Side-chain changes in a minibinder against bacterial adenylate cyclase

The binder covers a surface of bacterial adenylate cyclase made of β-strands, nearby loops and one side of a helix, where nonpolar side chains lie among charged ones. It is a 77-residue minibinder that meets this surface with its second and third helices. The structures are computed rather than measured, so every effect on binding is a prediction too.

Target sequence: MNAGTHREIERKFLVRKLPDDLTSCRSTEILQGYLVSLDDGLQVRLRKSGERYTLTFKRGRGNVREEREIQLTATQFETLWPATEGRRLVKTRSEIPLGERTVEIDVYHGRHEGLVVAEVEFDEEEAAKNFQPPDWLGDDVTGDPRYSNQLLAS

Starting binder sequence: SEEERRRLREAERFLRFVRRDLRGRPLSELQEALRRVEEDIYDILDSGQASREGLTLYAPILFAAGDAVDEAERRRR

Co-folded model of the target and the binder:
Amino acid sequence: MNAGTHREIERKFLVRKLPDDLTSCRSTEILQGYLVSLDDGLQVRLRKSGERYTLTFKRGRGNVREEREIQLTATQFETLWPATEGRRLVKTRSEIPLGERTVEIDVYHGRHEGLVVAEVEFDEEEAAKNFQPPDWLGDDVTGDPRYSNQLLAS
Amino acid sequence: SEEERRRLREAERFLRFVRRDLRGRPLSELQEALRRVEEDIYDILDSGQASREGLTLYAPILFAAGDAVDEAERRRR
Repeated sequence: MNAGTHREIERKFLVRKLPDDLTSCRSTEILQGYLVSLDDGLQVRLRKSGERYTLTFKRGRGNVREEREIQLTATQFETLWPATEGRRLVKTRSEIPLGERTVEIDVYHGRHEGLVVAEVEFDEEEAAKNFQPPDWLGDDVTGDPRYSNQLLAS
Repeated sequence: SEEERRRLREAERFLRFVRRDLRGRPLSELQEALRRVEEDIYDILDSGQASREGLTLYAPILFAAGDAVDEAERRRR
């Protein structure tokens, strides 16, 4: 059972140019669907990431959100998955080092084929504010509803 | 189900009591509250009939319990 509410502080960017070493990085297929998605920012989502299954509660908007995550069995995931019909997405996530940080590069598939988004997570809001994106990252789309995963899944 | 609703009401009452004055509550009491909320969520999931309604109702309770634990842990550091 996972403990504690964790603050998720992140910035989100469109990717201008895929890094040359992306294919040599570890990548994971992510299947994600939403059970709850409310206007006030509450989300409850199912995710299969490789062989790991989770239920995640998130609240908040923009680049600072709170989340609590609960591990699931494959059976629990499979039982709940039909309830996400019409609210799903599929993406491949690669993790690339950027200094002491890790950048998550999401390549979307299906309805959003061609979309590539980078997510950078921070320990503190000041670090997020001061972050200077490298040249291969494009527009900062943090908090833009068009690139929220809950809306991309709709 | 009636059992799910009863468990939710019991957890909500306990958390509401704790939330009124979180200052001075033992960390162990807050951890127990969180554990109970998480167990109720697992019970809902294991029933095979988890509802959007049940998860929506439990979300603020889960965050409130987690926040209380996190705050108590910060005070001890």

Each variant makes one change to the current lead, the best design up to that point.

1. What does Leu45Ile do in binder helix 2, where leucine rests against target Leu55 and Leu80? The variant is a far better predicted binder than the start and becomes the current lead. Ile45 touches target Gln76 and Leu80. Both side chains are nonpolar and equal in size, so the gain probably comes from shape.

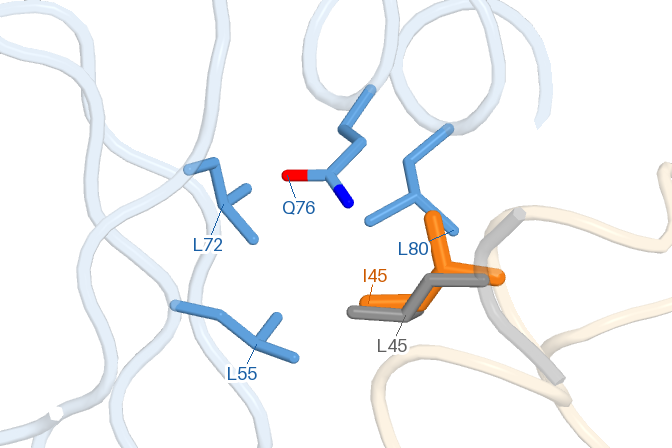
Leu45Ile, with the old side chain gray, the new one orange, and target Leu55, Leu72, Gln76 and Leu80 blue. These views use one predicted model apiece and draw its polar contacts as dashes; the discussion ignores those that don't recur across predictions.

2. In binder helix 3, Phe63 lies across target Phe57 to Arg59 and Glu66 to Arg68. How does Phe63Tyr fare? It gives a far poorer predicted binder, with no reliable placement on the target. The added hydroxyl may lack room or a hydrogen-bond partner against these strands.

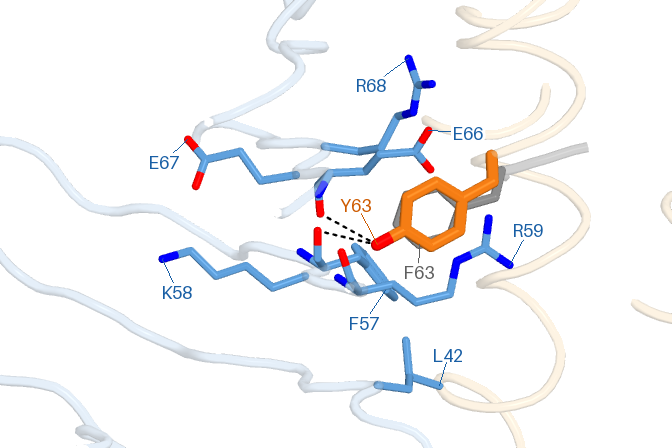
Phe63Tyr with target Phe57, Arg59, Glu66 and Arg68.

3. What follows from Thr56Glu in binder helix 3, where threonine only grazes target Val36, Leu38 and Leu42? The result is a better predicted binder, and the change is kept. Glu56 settles against target Val36 and Leu38, while binder Leu34 and Glu38 gain contacts with target Arg68 and some other contacts lapse. The benefit may reflect this wider adjustment more than glutamate itself.

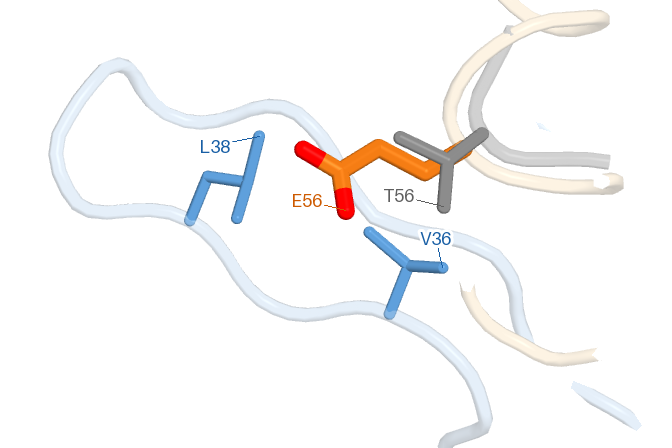
Thr56Glu beside target Val36 and Leu38.

4. Ile41 in binder helix 2 sits against target Phe57 and Ile70. What is the effect of Ile41Lys? This variant is a much poorer predicted binder. Lys41 finds no lasting contact, which suggests that a flexible, charged side chain is ill suited to covering this nonpolar patch.

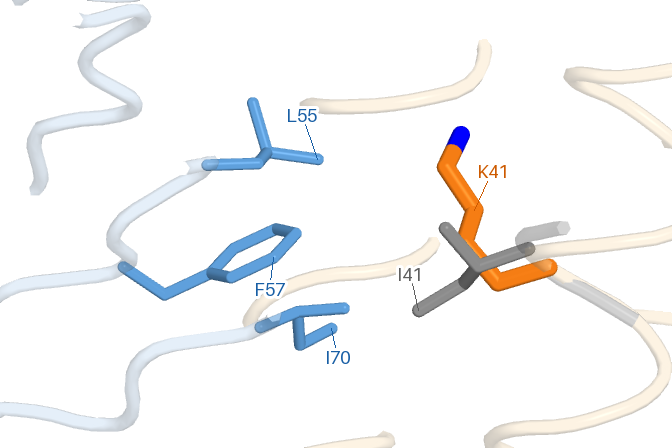
Ile41Lys with target Leu55, Phe57 and Ile70.

5. How does Phe63Ala turn out, where the binder's ring spans target Thr5 and the strands bearing Phe57 and Arg68? A far poorer predicted binder results. Ala63 only brushes target Thr5, and binder Asp67 loses its salt bridge to target Arg59. A methyl group apparently cannot replace the ring's broad coverage.

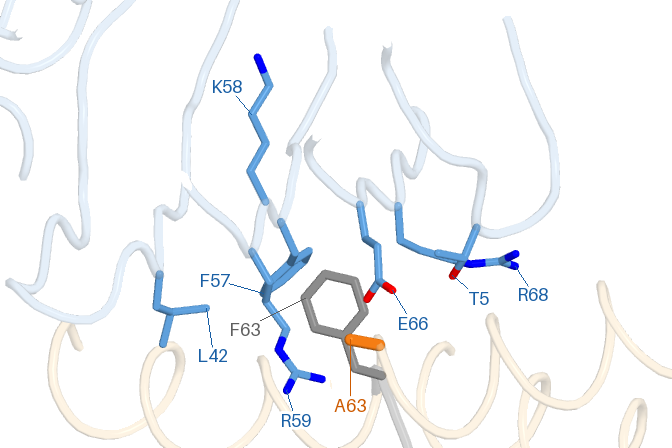
Phe63Ala with target Thr5, Phe57, Arg59 and Arg68.

6. Binder Ile45 meets Gln76, Thr79 and Leu80 on the target's helix. What happens with Ile45Arg? The variant is a much poorer predicted binder, and its position on the target is uncertain. Arginine is probably too long and too polar for this site.

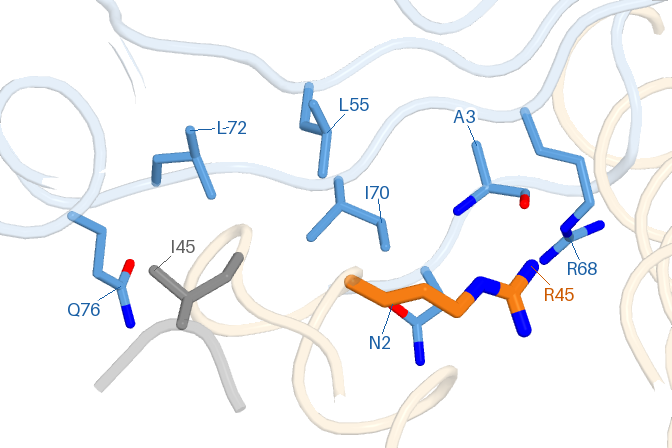
Ile45Arg, overlaid on the earlier design's pose, with target Leu55, Ile70, Leu72 and Gln76.

7. In binder helix 3, Arg52 touches target Leu35 and Ala83, hydrogen-bonds to the backbone of that leucine and lies near target Arg87. What does Arg52Glu do? It yields a far poorer predicted binder with no dependable bound arrangement. The contacts do not explain this, since a negative charge might be expected to suit the nearby arginine.

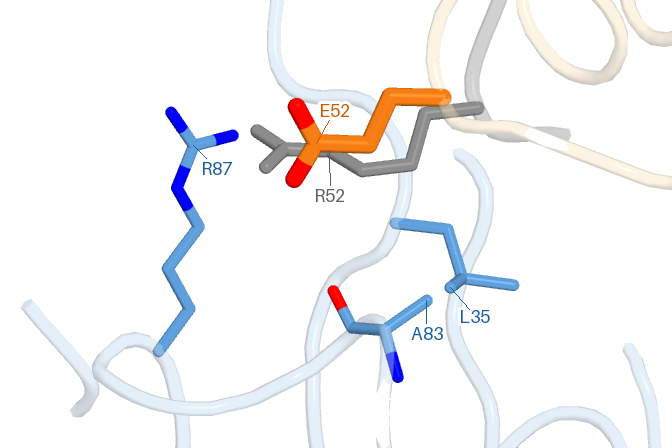
Arg52Glu, overlaid on the earlier design's pose, with target Leu35, Ala83 and Arg87.

8. Where does Glu56Trp leave the binder, whose glutamate lies against target Val36 and Leu38? The variant is a poorer predicted binder than the current lead. Trp56 touches the same residues, so its bulk brings no new partners and may be harder to accommodate.

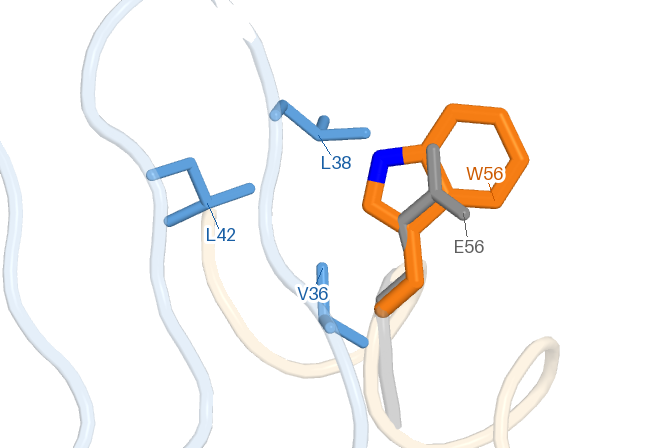
Glu56Trp beside target Val36, Leu38 and Leu42.

9. What comes of Ile45Thr, at the binder position facing target Gln76, Thr79 and Leu80? This is a far poorer predicted binder, and it cannot be placed with confidence. Threonine branches as isoleucine does but is smaller and polar, so branching alone seems insufficient without nonpolar bulk.

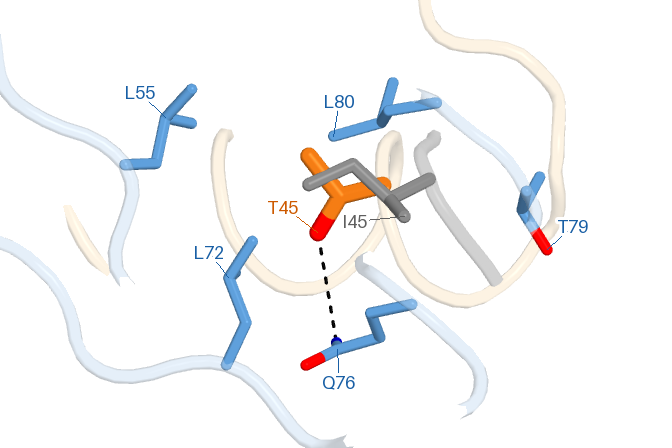
Ile45Thr with target Leu55, Gln76, Thr79 and Leu80.

10. Glu38 in binder helix 2 forms a salt bridge with target Arg68. How does Glu38Trp compare? It makes a much poorer predicted binder, for which no trustworthy complex emerges. A large ring may crowd this spot, and it also removes a negative charge near the arginine.

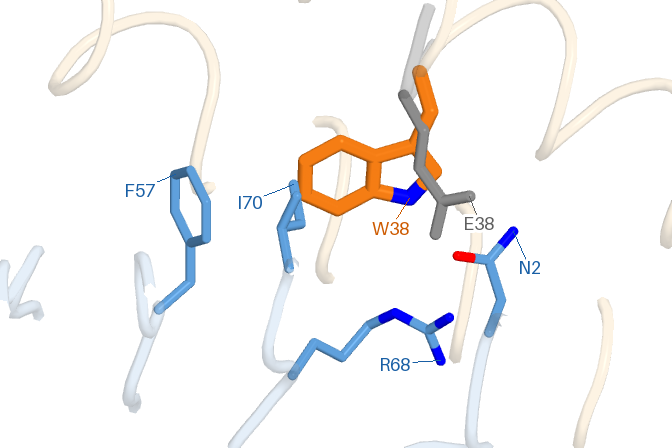
Glu38Trp, overlaid on the earlier design's pose, with target Phe57, Arg68 and Ile70.

11. What is the result of Arg52Ala, where the binder's arginine hydrogen-bonds to the backbone of target Leu35 and touches target Ala83? The variant is about as good a predicted binder as the current lead, which stays. Ala52 makes only glancing contact with target Leu35 and Val36, so the arginine's interactions appear to add little overall.

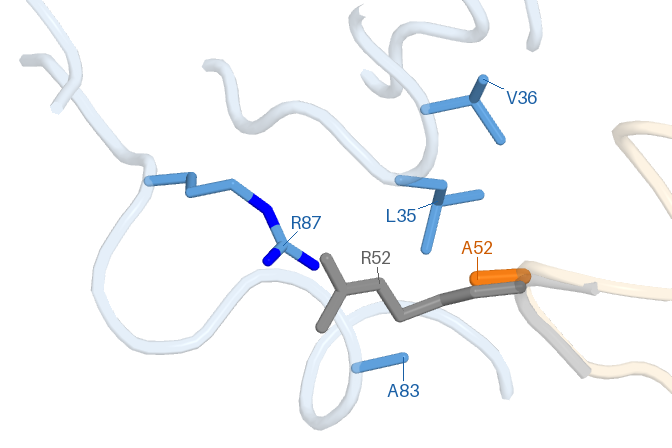
Arg52Ala with target Leu35, Val36, Ala83 and Arg87.

12. Pro60 in binder helix 3 has no persistent contact with the target. How does Pro60Arg fare? It is a better predicted binder and takes over as the current lead. Arg60 forms a salt bridge with target Asp40 and leans on target Leu42, although binder Glu38 loses its bridge to target Arg68. The new contacts may help, as may removing a proline from a helix.

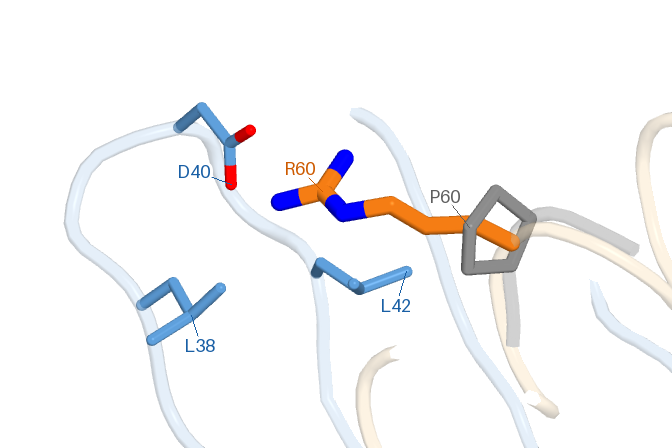
Pro60Arg beside target Leu38, Asp40 and Leu42.

13. Binder Phe63 now touches target Leu42 as well as the strands bearing Phe57 and Arg68. What does Phe63Asn bring? The outcome is a poorer predicted binder. Asn63 reaches only target Arg59, and the small polar amide probably leaves too much of this surface uncovered.

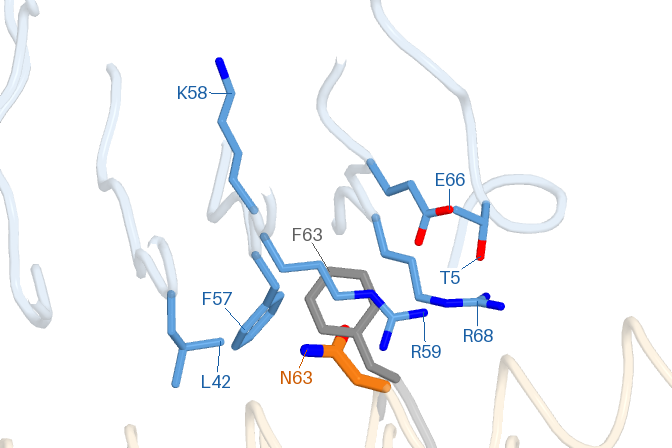
Phe63Asn with target Leu42, Phe57, Arg59 and Arg68.

14. What happens with Ile41Thr, where the binder's isoleucine presses on target Phe57? This variant is a poorer predicted binder. Thr41 scarcely reaches target Phe57 and Ile70, and target Arg68 loses contact with binder Leu62 while regaining its bridge to binder Glu38. Reduced nonpolar packing is the likely cost.

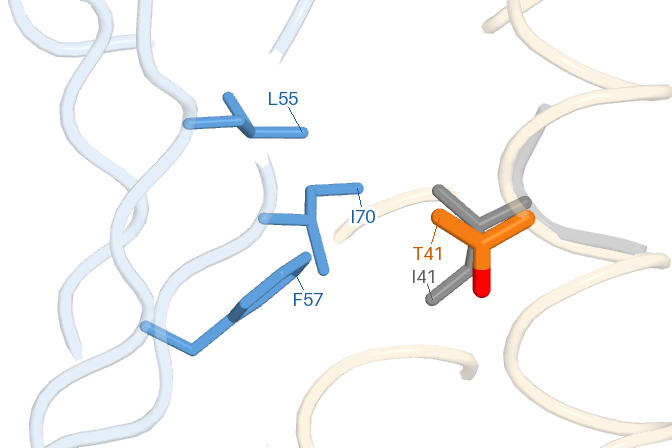
Ile41Thr with target Leu55, Phe57 and Ile70.

15. Binder Glu56 rests on target Val36 and Leu38. How does Glu56Thr, a return to the starting residue, turn out? The two designs are comparable predicted binders, and Glu56 stays. Thr56 just skims target Val36, Leu38 and Leu42. Glutamate's earlier advantage may depend on its surroundings, which now include binder Arg60.

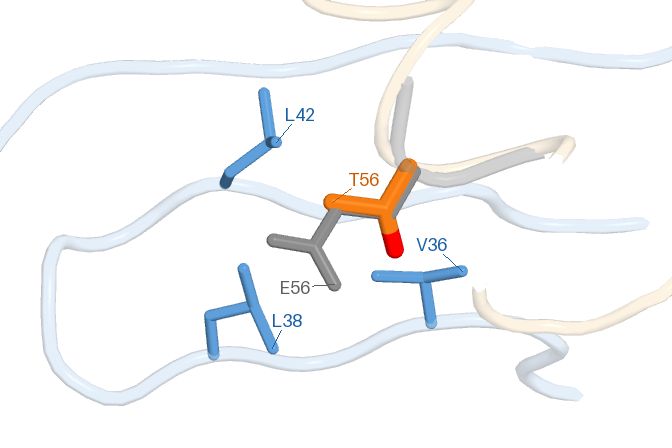
Glu56Thr beside target Val36, Leu38 and Leu42.

16. With binder Glu38 now lying against target Ile70, what does Glu38Asp do? It gives neither a better nor a poorer predicted binder and is not carried forward. Asp38 forms a salt bridge with target Arg68, but binder Phe63 loses contact with target Glu67 and Arg68, and binder Asp67 and Asp70 come near the like-charged target Glu66. These effects may cancel.

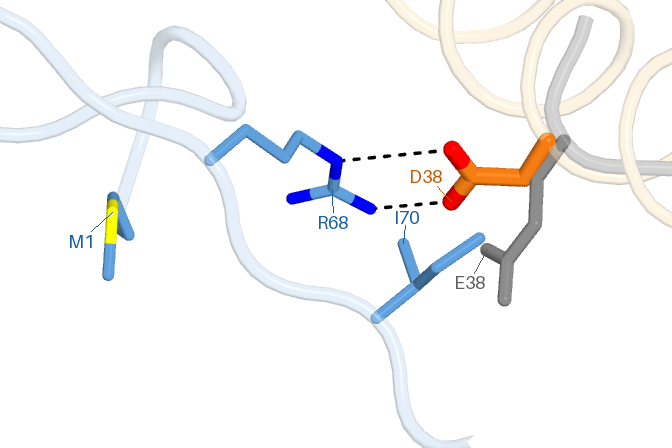
Glu38Asp with target Met1, Arg68 and Ile70.

17. Binder Arg60 pairs with target Asp40 and touches target Leu42. What follows from Arg60Lys? A roughly equal predicted binder results, so arginine remains. Lys60 keeps the contact with target Leu42 without the salt bridge, suggesting that packing or the absence of proline matters more than the charge pair.

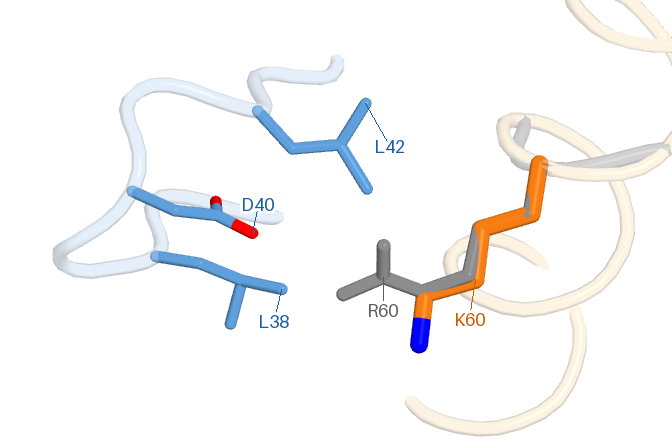
Arg60Lys beside target Leu38, Asp40 and Leu42.

18. How does Arg52His fare, where the binder's arginine now simply lies near the like-charged target Arg87? As a predicted binder the variant is essentially level with the current lead, which is retained. His52 rests against target Val36, a contact that seems to make little difference.

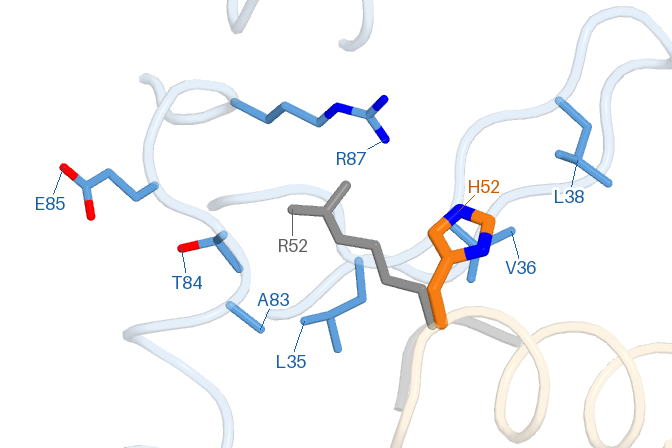
Arg52His with target Leu35, Val36, Ala83 and Arg87.

The best design overall is variant 12, which carries Leu45Ile, Thr56Glu and Pro60Arg. It is a far better predicted binder than the start, and its interface is modelled with confidence.

Final binder sequence: SEEERRRLREAERFLRFVRRDLRGRPLSELQEALRRVEEDIYDIIDSGQASREGLELYARILFAAGDAVDEAERRRR

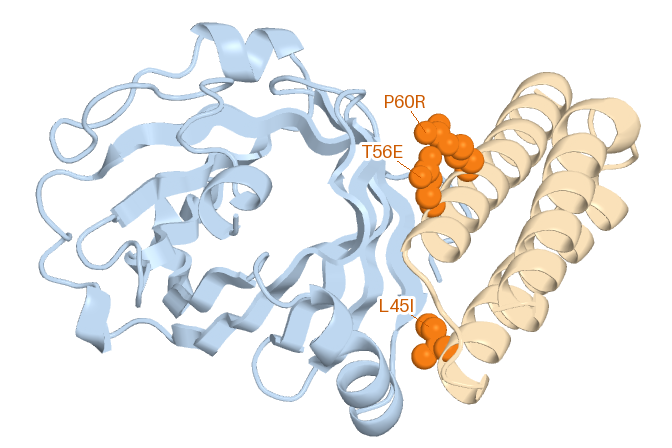
The final complex, with the target pale blue, the binder pale orange, and the side chains changed by Leu45Ile, Thr56Glu and Pro60Arg as orange spheres.

The predictions favor an interface carried by closely fitting nonpolar side chains at binder positions 41, 45 and 63. Isoleucine at 41 covers target Phe57, isoleucine at 45 fits against target Gln76 and Leu80, and phenylalanine at 63 spans the target's strands. Every smaller, more polar or charged replacement tried at these positions gives a poorer predicted binder, and even leucine at 45 or tyrosine at 63 falls far short.

Around this core, the predictions allow more choice. Binder position 60 favors arginine or lysine over proline, with either touching target Leu42. Position 38 accepts either acidic residue, position 56 takes glutamate or, with binder Arg60 present, threonine, and position 52 tolerates arginine, alanine or histidine. The choices to avoid at these outer positions are tryptophan at 38 or 56 and glutamate at 52.